# Fitting an antibody to the charged helical face of a DUF6471 domain

This site poses a problem of mixed chemistry. Exposed leucines sit among arginine, lysine and acidic side chains, and the helices run out into glycine-containing loops where the backbone lies open. A binder has to cover the greasy parts without stranding the polar groups beside them. The target is a DUF6471 domain-containing protein from Neisseria lactamica, possibly just one domain of it, and the binder is an antibody Fv.

Target sequence: MNKEVQQAWRDKAKGIVKSEMALRNMGYAELAERLKLLGIDENPPNLSNKICRGAFGADFMLQVLTAIGCERVHLK

Starting Fv: VH: QVQLKESGPGLVAPSQSLSITCTVSGFSLSSYTINWIRQPPGKGLEWLGMIHSSGSTYYNSALKSRLSITKDNSKSQVFLKMNSLQTDDTARYYCARPGGSLWEPLGFAYWGQGTLVTVSA VL: DIQMTQTTSSLSASLGDRVTISCRASHDVRNFLNWYQQKPDGTLKLLIYYASNLHSGVPSRFSGSGSGTDYSLTISNLEQEDVATYFCQQQLSLPLTFGGGTKLEIK

Folding the sequences together gives this model.
Amino acid sequence: MNKEVQQAWRDKAKGIVKSEMALRNMGYAELAERLKLLGIDENPPNLSNKICRGAFGADFMLQVLTAIGCERVHLK
Amino acid sequence: QVQLKESGPGLVAPSQSLSITCTVSGFSLSSYTINWIRQPPGKGLEWLGMIHSSGSTYYNSALKSRLSITKDNSKSQVFLKMNSLQTDDTARYYCARPGGSLWEPLGFAYWGQGTLVTVSA
Amino acid sequence: DIQMTQTTSSLSASLGDRVTISCRASHDVRNFLNWYQQKPDGTLKLLIYYASNLHSGVPSRFSGSGSGTDYSLTISNLEQEDVATYFCQQQLSLPLTFGGGTKLEIK
Repeated sequence: MNKEVQQAWRDKAKGIVKSEMALRNMGYAELAERLKLLGIDENPPNLSNKICRGAFGADFMLQVLTAIGCERVHLK
Repeated sequence: QVQLKESGPGLVAPSQSLSITCTVSGFSLSSYTINWIRQPPGKGLEWLGMIHSSGSTYYNSALKSRLSITKDNSKSQVFLKMNSLQTDDTARYYCARPGGSLWEPLGFAYWGQGTLVTVSA
Repeated sequence: DIQMTQTTSSLSASLGDRVTISCRASHDVRNFLNWYQQKPDGTLKLLIYYASNLHSGVPSRFSGSGSGTDYSLTISNLEQEDVATYFCQQQLSLPLTFGGGTKLEIK
């Protein structure tokens, strides 16, 4: 029961990041290059796994949003 | 009071190696990337490379075989080494840091004054 | 590599003028475009980041605009302290690349 609620919230977090990437036509290879410019060492497979699980920290989410140039997020 | 200051040899002979030190204060090298940029006299700016807080390095591919960037976090120093100098490596060499918070990491907010290196026989 | 072109290498204008400096990228840089001011003594200063955001402490007479491959820096009400060379720089991908610069002088 608790894990089902947790997964639902992880799916929301995943959905936000993926939709902002899709709006910018951005894949994981480009995201990795963007993060490199922010001083963050990631590779496309690791990024895909982190984002698809939805269990990433808020700091990682902010790094991704900053890297893709997203200044605002709509929660609804 | 974020500050960066480059210190280099001034004059160097062709085929020799260049070593420049960027000494920083007001922040920790364990938290910020440092970039190296150069400018030949009367010309534009060329990005040379960067060193991440983690120690990972990335170089301009045009110069990669001749460049080495290292650092010593405890001394607050970043080191640029360039081998096989030629006269067209004469330039002012700068170190620079991105902005600190929020969305400012998208630009080099802090620059050293630059140090002139002349490569001449 | 993304090439950055500033076709105007030198500009001359009068105090109080409005000047516009152009920058063109060889590829869409998606607003990952910065502007820097270099004073005659070689001192560099960030003016604009992400195409249009004014860096802290920069006078409001500076503004940036554009999208895609075409970007501009505008200085309204030109002042003597604005004598400098202005560089655009793309921050979309490595290697980071700069325009050739536009030197601004006062008549």

All structures here are computed, and whether an edit moves binding up or down is a prediction that no measurement has checked. Residues are numbered sequentially along each chain, without an antibody numbering scheme. Each round is compared with the parent, the best design up to that point.

At the start, heavy CDR-H2 faces target Lys36, Gly39 and Asp41, while CDR-H3 reaches target Thr66 and Glu71. The light chain meets the helix carrying target Glu30, Arg34 and Leu37, along with the turn at Ile68 and Gly69.

## CDR-H2 and the Asp41 loop

The first round pairs heavy H52Q with light L92Y, and predicted affinity falls. In the parent, heavy His52 lies against target Lys36 and Gly39 and hydrogen-bonds to the Lys36 backbone and to Asp41. Light Leu92 makes a backbone hydrogen bond to target Arg34. The edited Fv cannot be placed reliably on the target, so there are no new contacts to read, and the loss cannot be assigned to either edit.

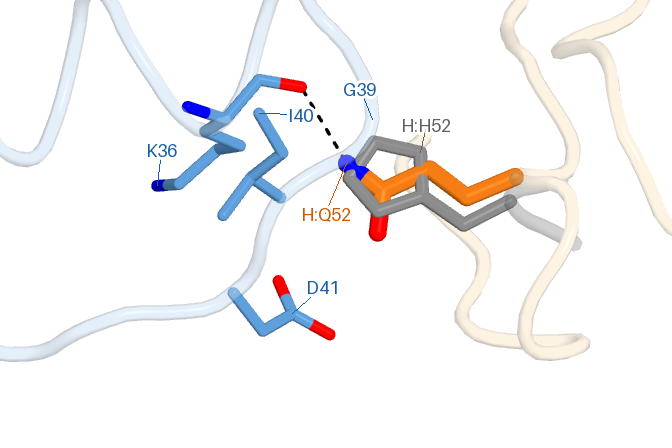
Heavy H52Q beside target Lys36, Gly39, Ile40 and Asp41, with the old side chain in gray, the new one in orange and target residues in blue. These views use one predicted model apiece and draw its polar contacts as dashes; the text goes by what most predictions agree on, which may be fewer bonds.

Next come heavy H52D and heavy Y58Q, which together are predicted to diminish binding sharply. Like His52, heavy Tyr58 touches target Lys36 and hydrogen-bonds to Asp41, so both rings at this spot go at once. Again the model is too uncertain to show what replaces them. An aspartate so near target Asp41 could well be repelled, but that is an inference, and the missing tyrosine may matter as much.

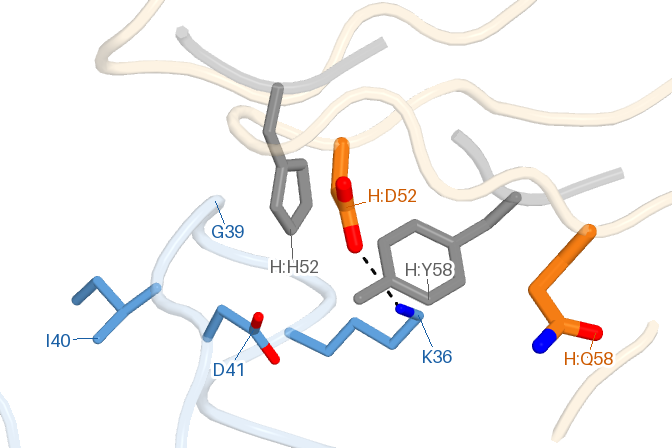
Heavy H52D and Y58Q with target Lys36, Gly39, Ile40 and Asp41.

## Around the Gly69 turn

With heavy W103F and light Q91M, computed binding goes up by a large margin. Heavy Trp103 rests against target Thr66 and Glu71; the phenylalanine keeps both and adds Gly69 and Cys70, as though the smaller ring settles closer to the turn. Light Met91 makes the same backbone hydrogen bond to target Arg34 as the glutamine. The visible change is at heavy 103, but the edits are not separated and share the credit. Both are carried into the new parent.

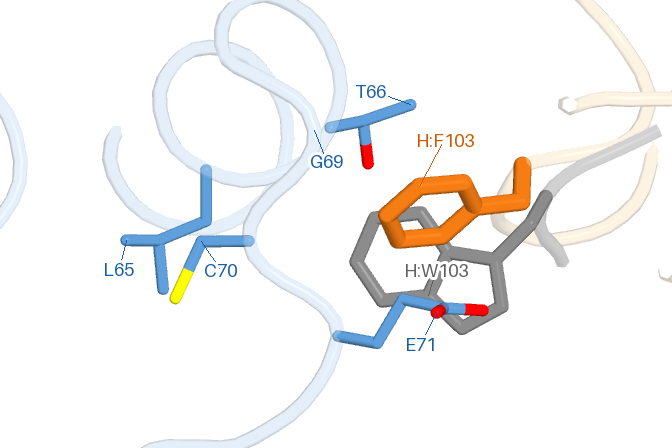
Heavy W103F among target Leu65, Thr66, Gly69, Cys70 and Glu71.

Light F32I, made on that parent, sends predicted affinity steeply down. Light Phe32 spans target Arg34, Ala67, Ile68 and Gly69, whereas isoleucine reaches only Arg34. The Fv shifts, and although light Leu94 picks up target Lys36, light Tyr50 leaves Gly69, and both heavy Phe103 and light Asn53 lose Glu71. A short, branched side chain apparently cannot bridge helix and turn as the flat ring does.

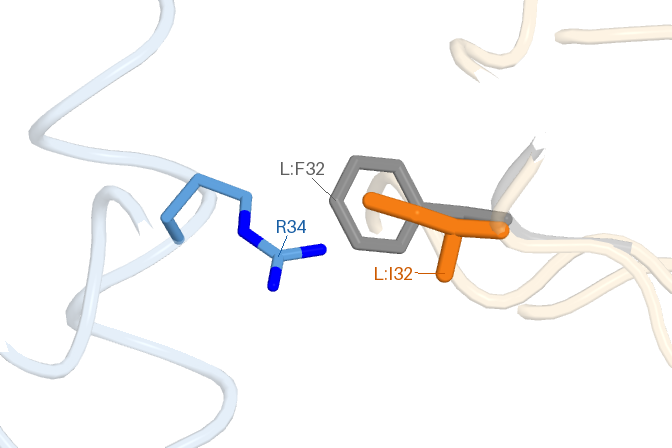
Light F32I beside target Arg34, with the old binder laid onto the new pose.

## Heavy 52 and light 92

Heavy H52Q is now tried alone, and computed binding goes down. The glutamine keeps the hydrogen bond to the backbone of target Lys36 and still touches Gly39. It gives up the histidine's packing against Lys36 and its bond to Asp41, and neighbouring heavy Ser54 loses Asp41 too. A flexible amide seems to reproduce only part of what the compact imidazole offers this loop.

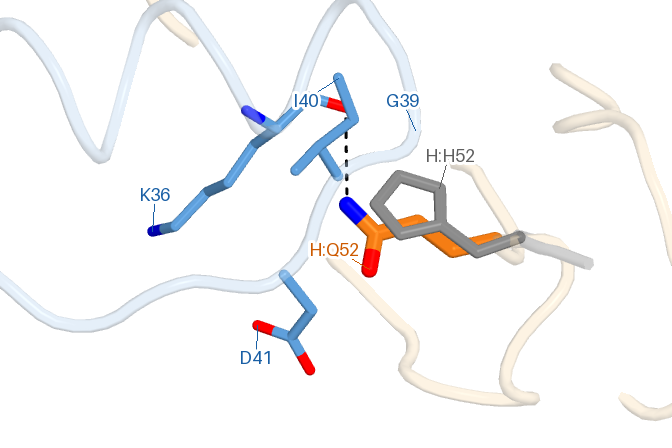
Heavy H52Q on its own, near target Lys36, Gly39, Ile40 and Asp41.

Combining heavy H52Q with light L92Y on the current parent is predicted to diminish binding greatly. Heavy Gln52 behaves as it does alone. Light Tyr92 hydrogen-bonds to target Glu30 and lies along Glu30 and Arg34, but the leucine's backbone bond to Arg34 is gone. Light Leu96 gains contact with target Leu37, while heavy Phe103 loses Glu71. Since the drop exceeds that for H52Q alone, the tyrosine probably adds a cost despite its new hydrogen bond.

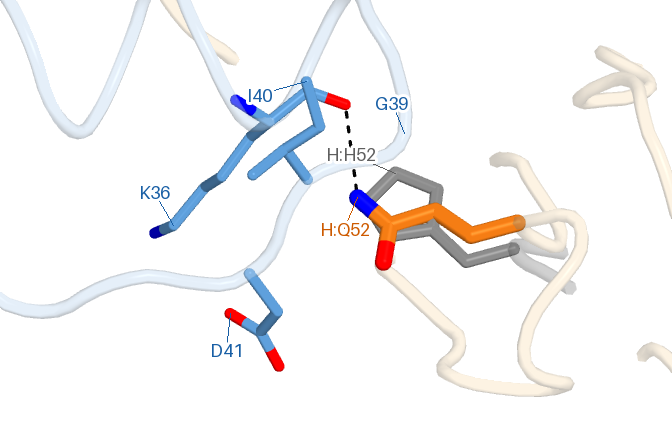
Heavy H52Q, here made together with light L92Y, beside target Lys36, Gly39, Ile40 and Asp41.

## CDR-H3 near Thr66

Heavy F103Y adds just a hydroxyl, and predicted affinity falls a long way. The phenylalanine sits against target Thr66, Gly69, Cys70 and Glu71, but the tyrosine holds no consistent contact with the target. Perhaps the tip of the ring has neither room nor a partner for a polar group. Phenylalanine stays.

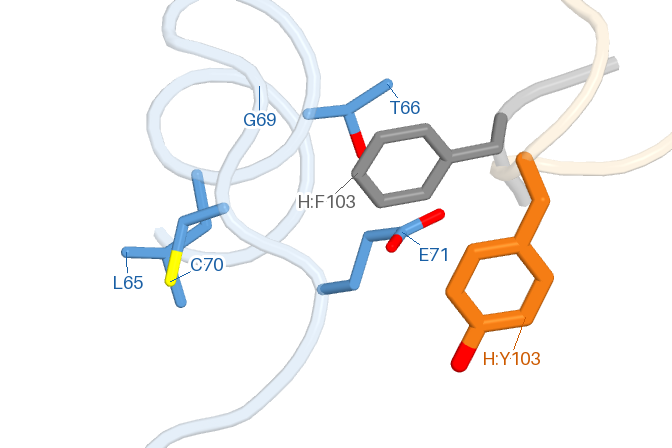
Heavy F103Y with target Leu65, Thr66, Gly69, Cys70 and Glu71.

Further along the loop, heavy L106Y is predicted to boost binding. The leucine touches target Thr66, while the tyrosine makes no lasting contact of its own. Instead, the whole Fv shifts: heavy Met50 meets target Leu37, heavy Pro105 meets Leu38, and light Arg30 hydrogen-bonds to the backbone of Asn25. In exchange, heavy His52 and Ser54 lose their bonds to target Asp41, and heavy Phe103 loses Glu71.

The benefit therefore looks indirect. Covering exposed leucines may be worth more than those hydrogen bonds, for which water competes. Heavy Tyr106 joins the parent.

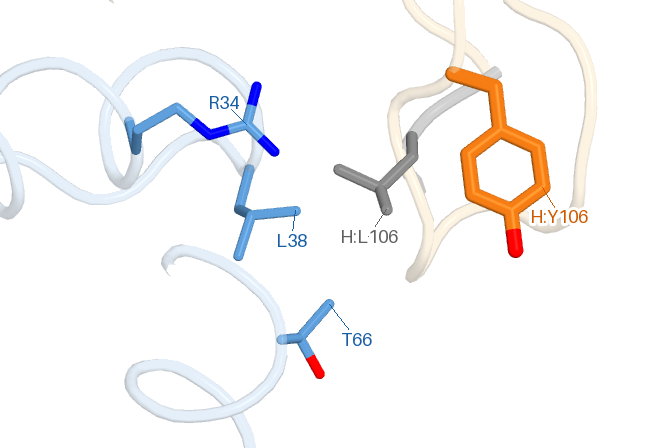
Heavy L106Y near target Arg34, Leu38 and Thr66.

## The CDR-H2 rim and the Glu30 patch

Heavy S56T leaves computed binding essentially unchanged. Heavy Ser56 bonds to target Asp41 in the starting design, but in this parent it has no stable partner, and neither does the threonine. An extra methyl away from the target plausibly matters little, and the parent keeps its serine.

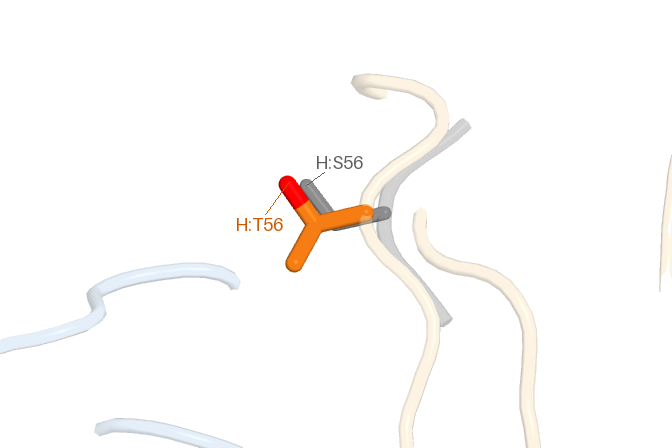
Heavy S56T, with no target residue close enough to be drawn.

Light L92P brings a large fall in predicted affinity. Light Leu92 now nestles against target Met26, Glu30 and Arg34, where it can cover the methionine and the aliphatic stems of the charged residues. With proline, no trustworthy arrangement of the complex emerges. Proline has less reach and restricts the backbone, so it may both uncover this patch and distort CDR-L3.

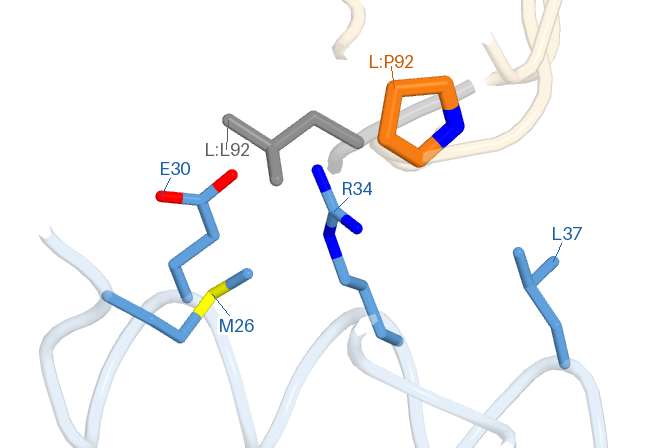
Light L92P with target Met26, Glu30, Arg34 and Leu37.

When heavy S56T and light L92Y are made together, computed binding goes down markedly. Heavy Thr56 finds a hydrogen bond to target Asp41. Light Tyr92 bonds to target Glu30, contacts Glu30 and Arg34, and makes a backbone bond to Arg34, but it no longer covers Met26. Light Arg30 trades the backbone of target Asn25 for that of Arg24 and loses its packing with Glu30, while heavy Pro105 leaves Leu38.

Because S56T alone is neutral, the tyrosine is the likely cause. Its bulk may disturb the neighbouring fit at a cost that the added hydrogen bonds do not repay.

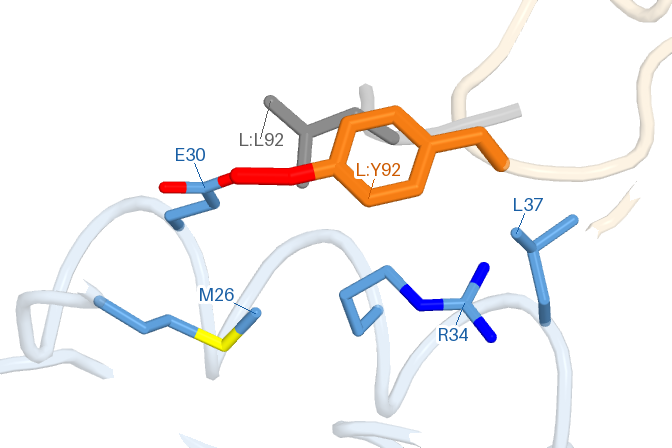
Light L92Y, here made together with heavy S56T, beside target Met26, Glu30, Arg34 and Leu37.

## Around Arg34 and Leu37

Predicted affinity rises with light M91E. The backbone hydrogen bond to target Arg34 persists, as it has with glutamine and methionine. The glutamate adds contact with target Leu37, and light Tyr50 regains Gly69. A negative charge near Arg34 may also help, though no salt bridge appears in the model. Light Glu91 is carried forward.

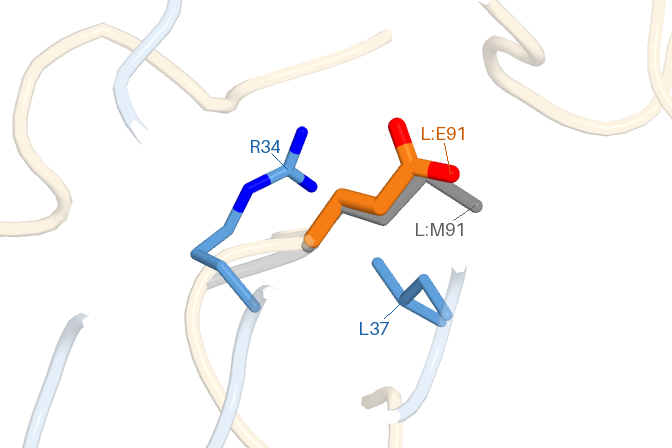
Light M91E beside target Arg34 and Leu37.

Light F32Y is predicted to diminish binding severely. Phenylalanine touches target Arg34, Ile68 and Gly69; tyrosine, like isoleucine before it, keeps only Arg34. Across the interface, heavy His52 moves from target Leu38 back to Lys36, heavy Ser56 bonds to Asp41, and heavy Met50 loses Leu37. A ring alone is evidently not enough. The hydroxyl may prevent a close approach to the turn, and the heavy chain's cover of the leucines is lost as well.

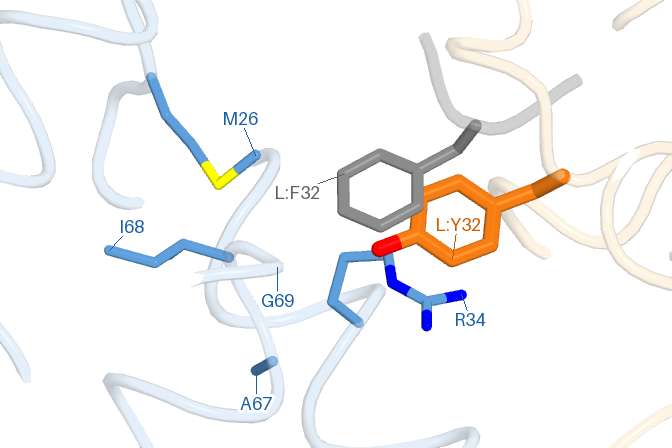
Light F32Y with target Met26, Arg34, Ala67, Ile68 and Gly69.

For heavy F103L with light L96I, computed binding again goes far down. The local changes are small: heavy Phe103 by now only grazes target Leu38 and Thr66, the leucine grazes Thr66, and either residue at light 96 contacts target Leu37. But CDR-H2 rearranges as in the previous round, gaining target Lys36 and Asp41 while leaving Leu37 and Leu38. One or both original side chains may help seat the Fv, though this pair cannot tell us which.

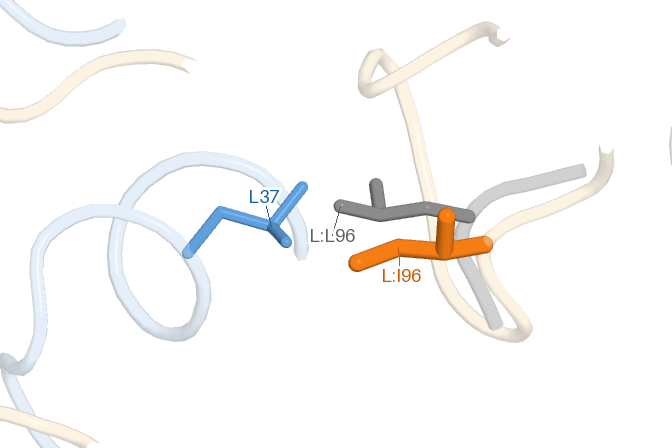
Light L96I, here made together with heavy F103L, next to target Leu37.

Heavy M50Y combined with light F32R lowers predicted affinity drastically. In the parent, heavy Met50 covers target Leu37 and light Phe32 bridges Arg34 and the Gly69 turn. The variant's position on the target is unresolved. An arginine facing target Arg34 could be repelled, and a tyrosine could crowd Leu37. The other losses at light 32 cast suspicion on F32R, but neither edit is isolated.

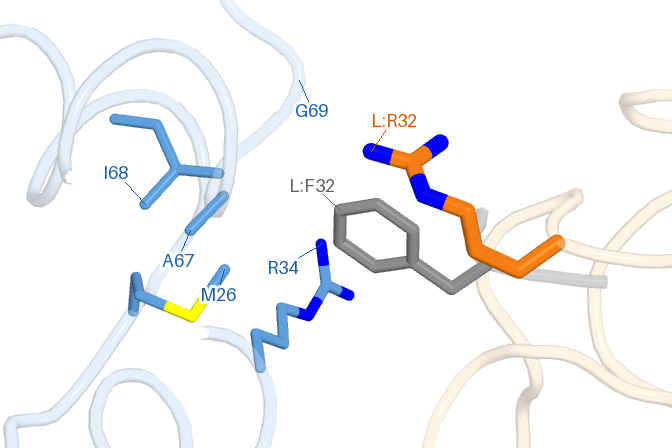
Light F32R, here made together with heavy M50Y, near target Met26, Arg34, Ala67, Ile68 and Gly69.

## The acidic edge at Glu30 and Glu33

Light R30Q is predicted to diminish binding. The arginine forms a salt bridge with target Glu30, hydrogen-bonds to the Asn25 backbone and lies against Asn25, Met26 and Glu30. Glutamine retains only Met26, and light Leu92 loses its own contact with that methionine. Both the charge and the length of arginine seem useful here.

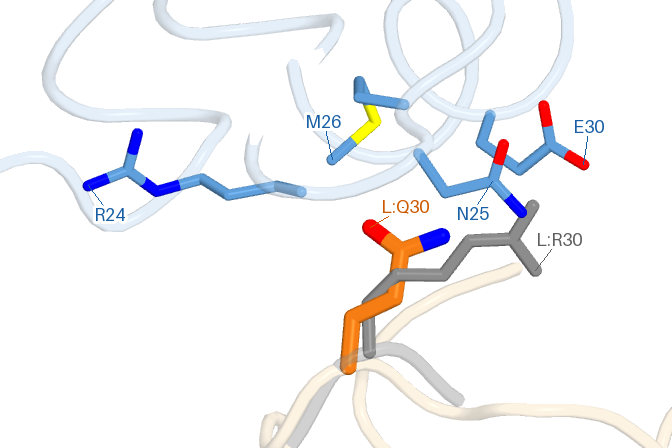
Light R30Q with target Arg24, Asn25, Met26 and Glu30.

After light S93T, predicted affinity holds about level. Threonine still touches target Glu33 but lacks the serine's hydrogen bond to it, and light Leu96 slips off Leu37. The contacts do not explain why these losses cost so little. The edit is not kept.

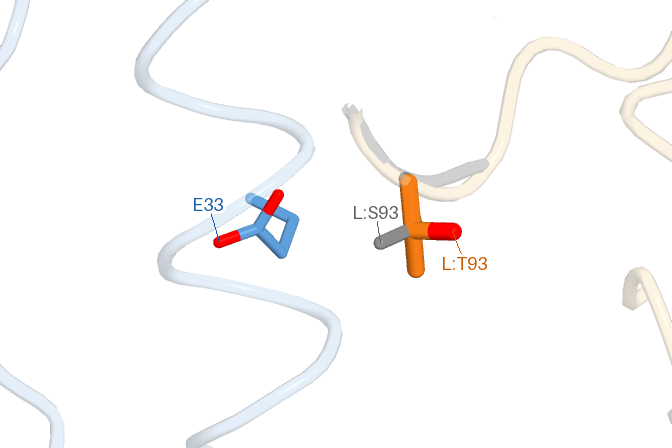
Light S93T beside target Glu33.

## CDR-H3 near Leu38

Heavy E104D and heavy P105F together make no appreciable difference to computed binding. Heavy Glu104 only brushes target Thr66, and the shorter aspartate has no persistent contact. Heavy Pro105 rests on target Leu38, whereas the phenylalanine just skims Leu37, and light Tyr50 loses Gly69. This stretch seems tolerant, although the edits could be offsetting each other. The parent is unchanged.

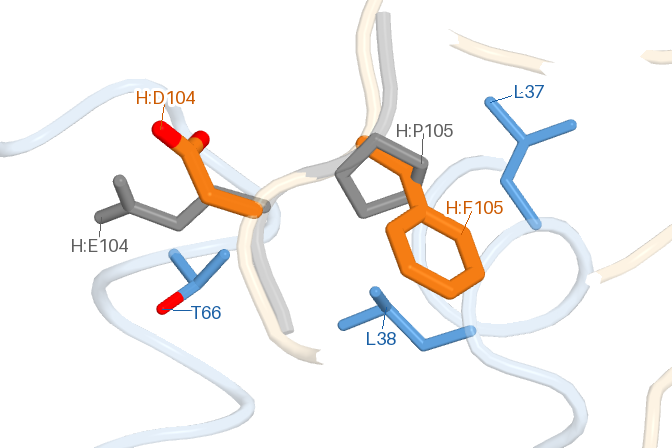
Heavy E104D and P105F near target Leu37, Leu38 and Thr66.

## The resulting interface

The best design overall carries heavy W103F, heavy L106Y and light Q91E, the last reached by way of methionine. Its predicted binding is far stronger than that of the starting Fv, and its interface is modelled with confidence.

Final Fv: VH: QVQLKESGPGLVAPSQSLSITCTVSGFSLSSYTINWIRQPPGKGLEWLGMIHSSGSTYYNSALKSRLSITKDNSKSQVFLKMNSLQTDDTARYYCARPGGSLFEPYGFAYWGQGTLVTVSA VL: DIQMTQTTSSLSASLGDRVTISCRASHDVRNFLNWYQQKPDGTLKLLIYYASNLHSGVPSRFSGSGSGTDYSLTISNLEQEDVATYFCQQELSLPLTFGGGTKLEIK

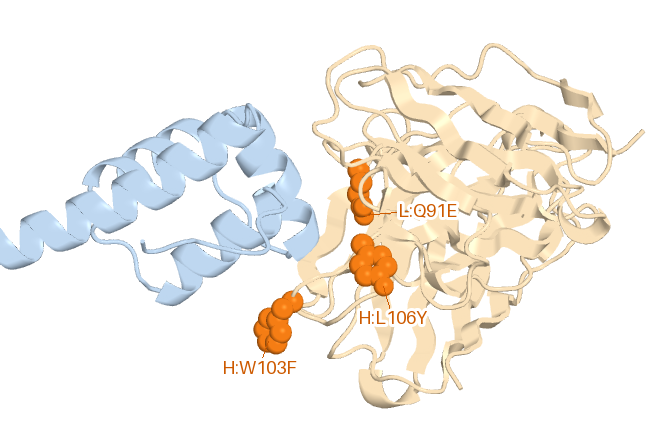
The whole final complex, with the target in pale blue, the binder in pale orange and the side chains that differ from the start as orange spheres.

## What this target wants

The predictions favor nonpolar cover for target Leu37 and Leu38, supplied by heavy Met50, His52 and Pro105, light Leu96 and the stem of light Glu91. They favor phenylalanine at light 32 to bridge target Arg34 and the Gly69 turn, leucine at light 92 over Met26, and arginine at light 30 opposite Glu30. At light 91, the backbone bonds to target Arg34 with every residue tried, and glutamate is the preferred side chain.

On the heavy chain, they favor histidine at 52, which ends up bonded to the backbone of target Leu38 and Gly39; Tyr58, replaced only in a pair, holds Lys36 and Asp41. Phenylalanine at heavy 103 and tyrosine at heavy 106 are favored despite little final contact, perhaps because they set how the Fv sits. Heavy 56 and light 93 tolerate threonine, and heavy 104 and 105 tolerate the pair tried.

The predictions argue against a hydroxyl on either phenylalanine, a short branched residue at light 32, tyrosine or proline at light 92, and removing the charge at light 30. Above all, they disfavor gaining exposed hydrogen bonds at the expense of close packing around the target's leucines, Met26 and the Gly69 turn.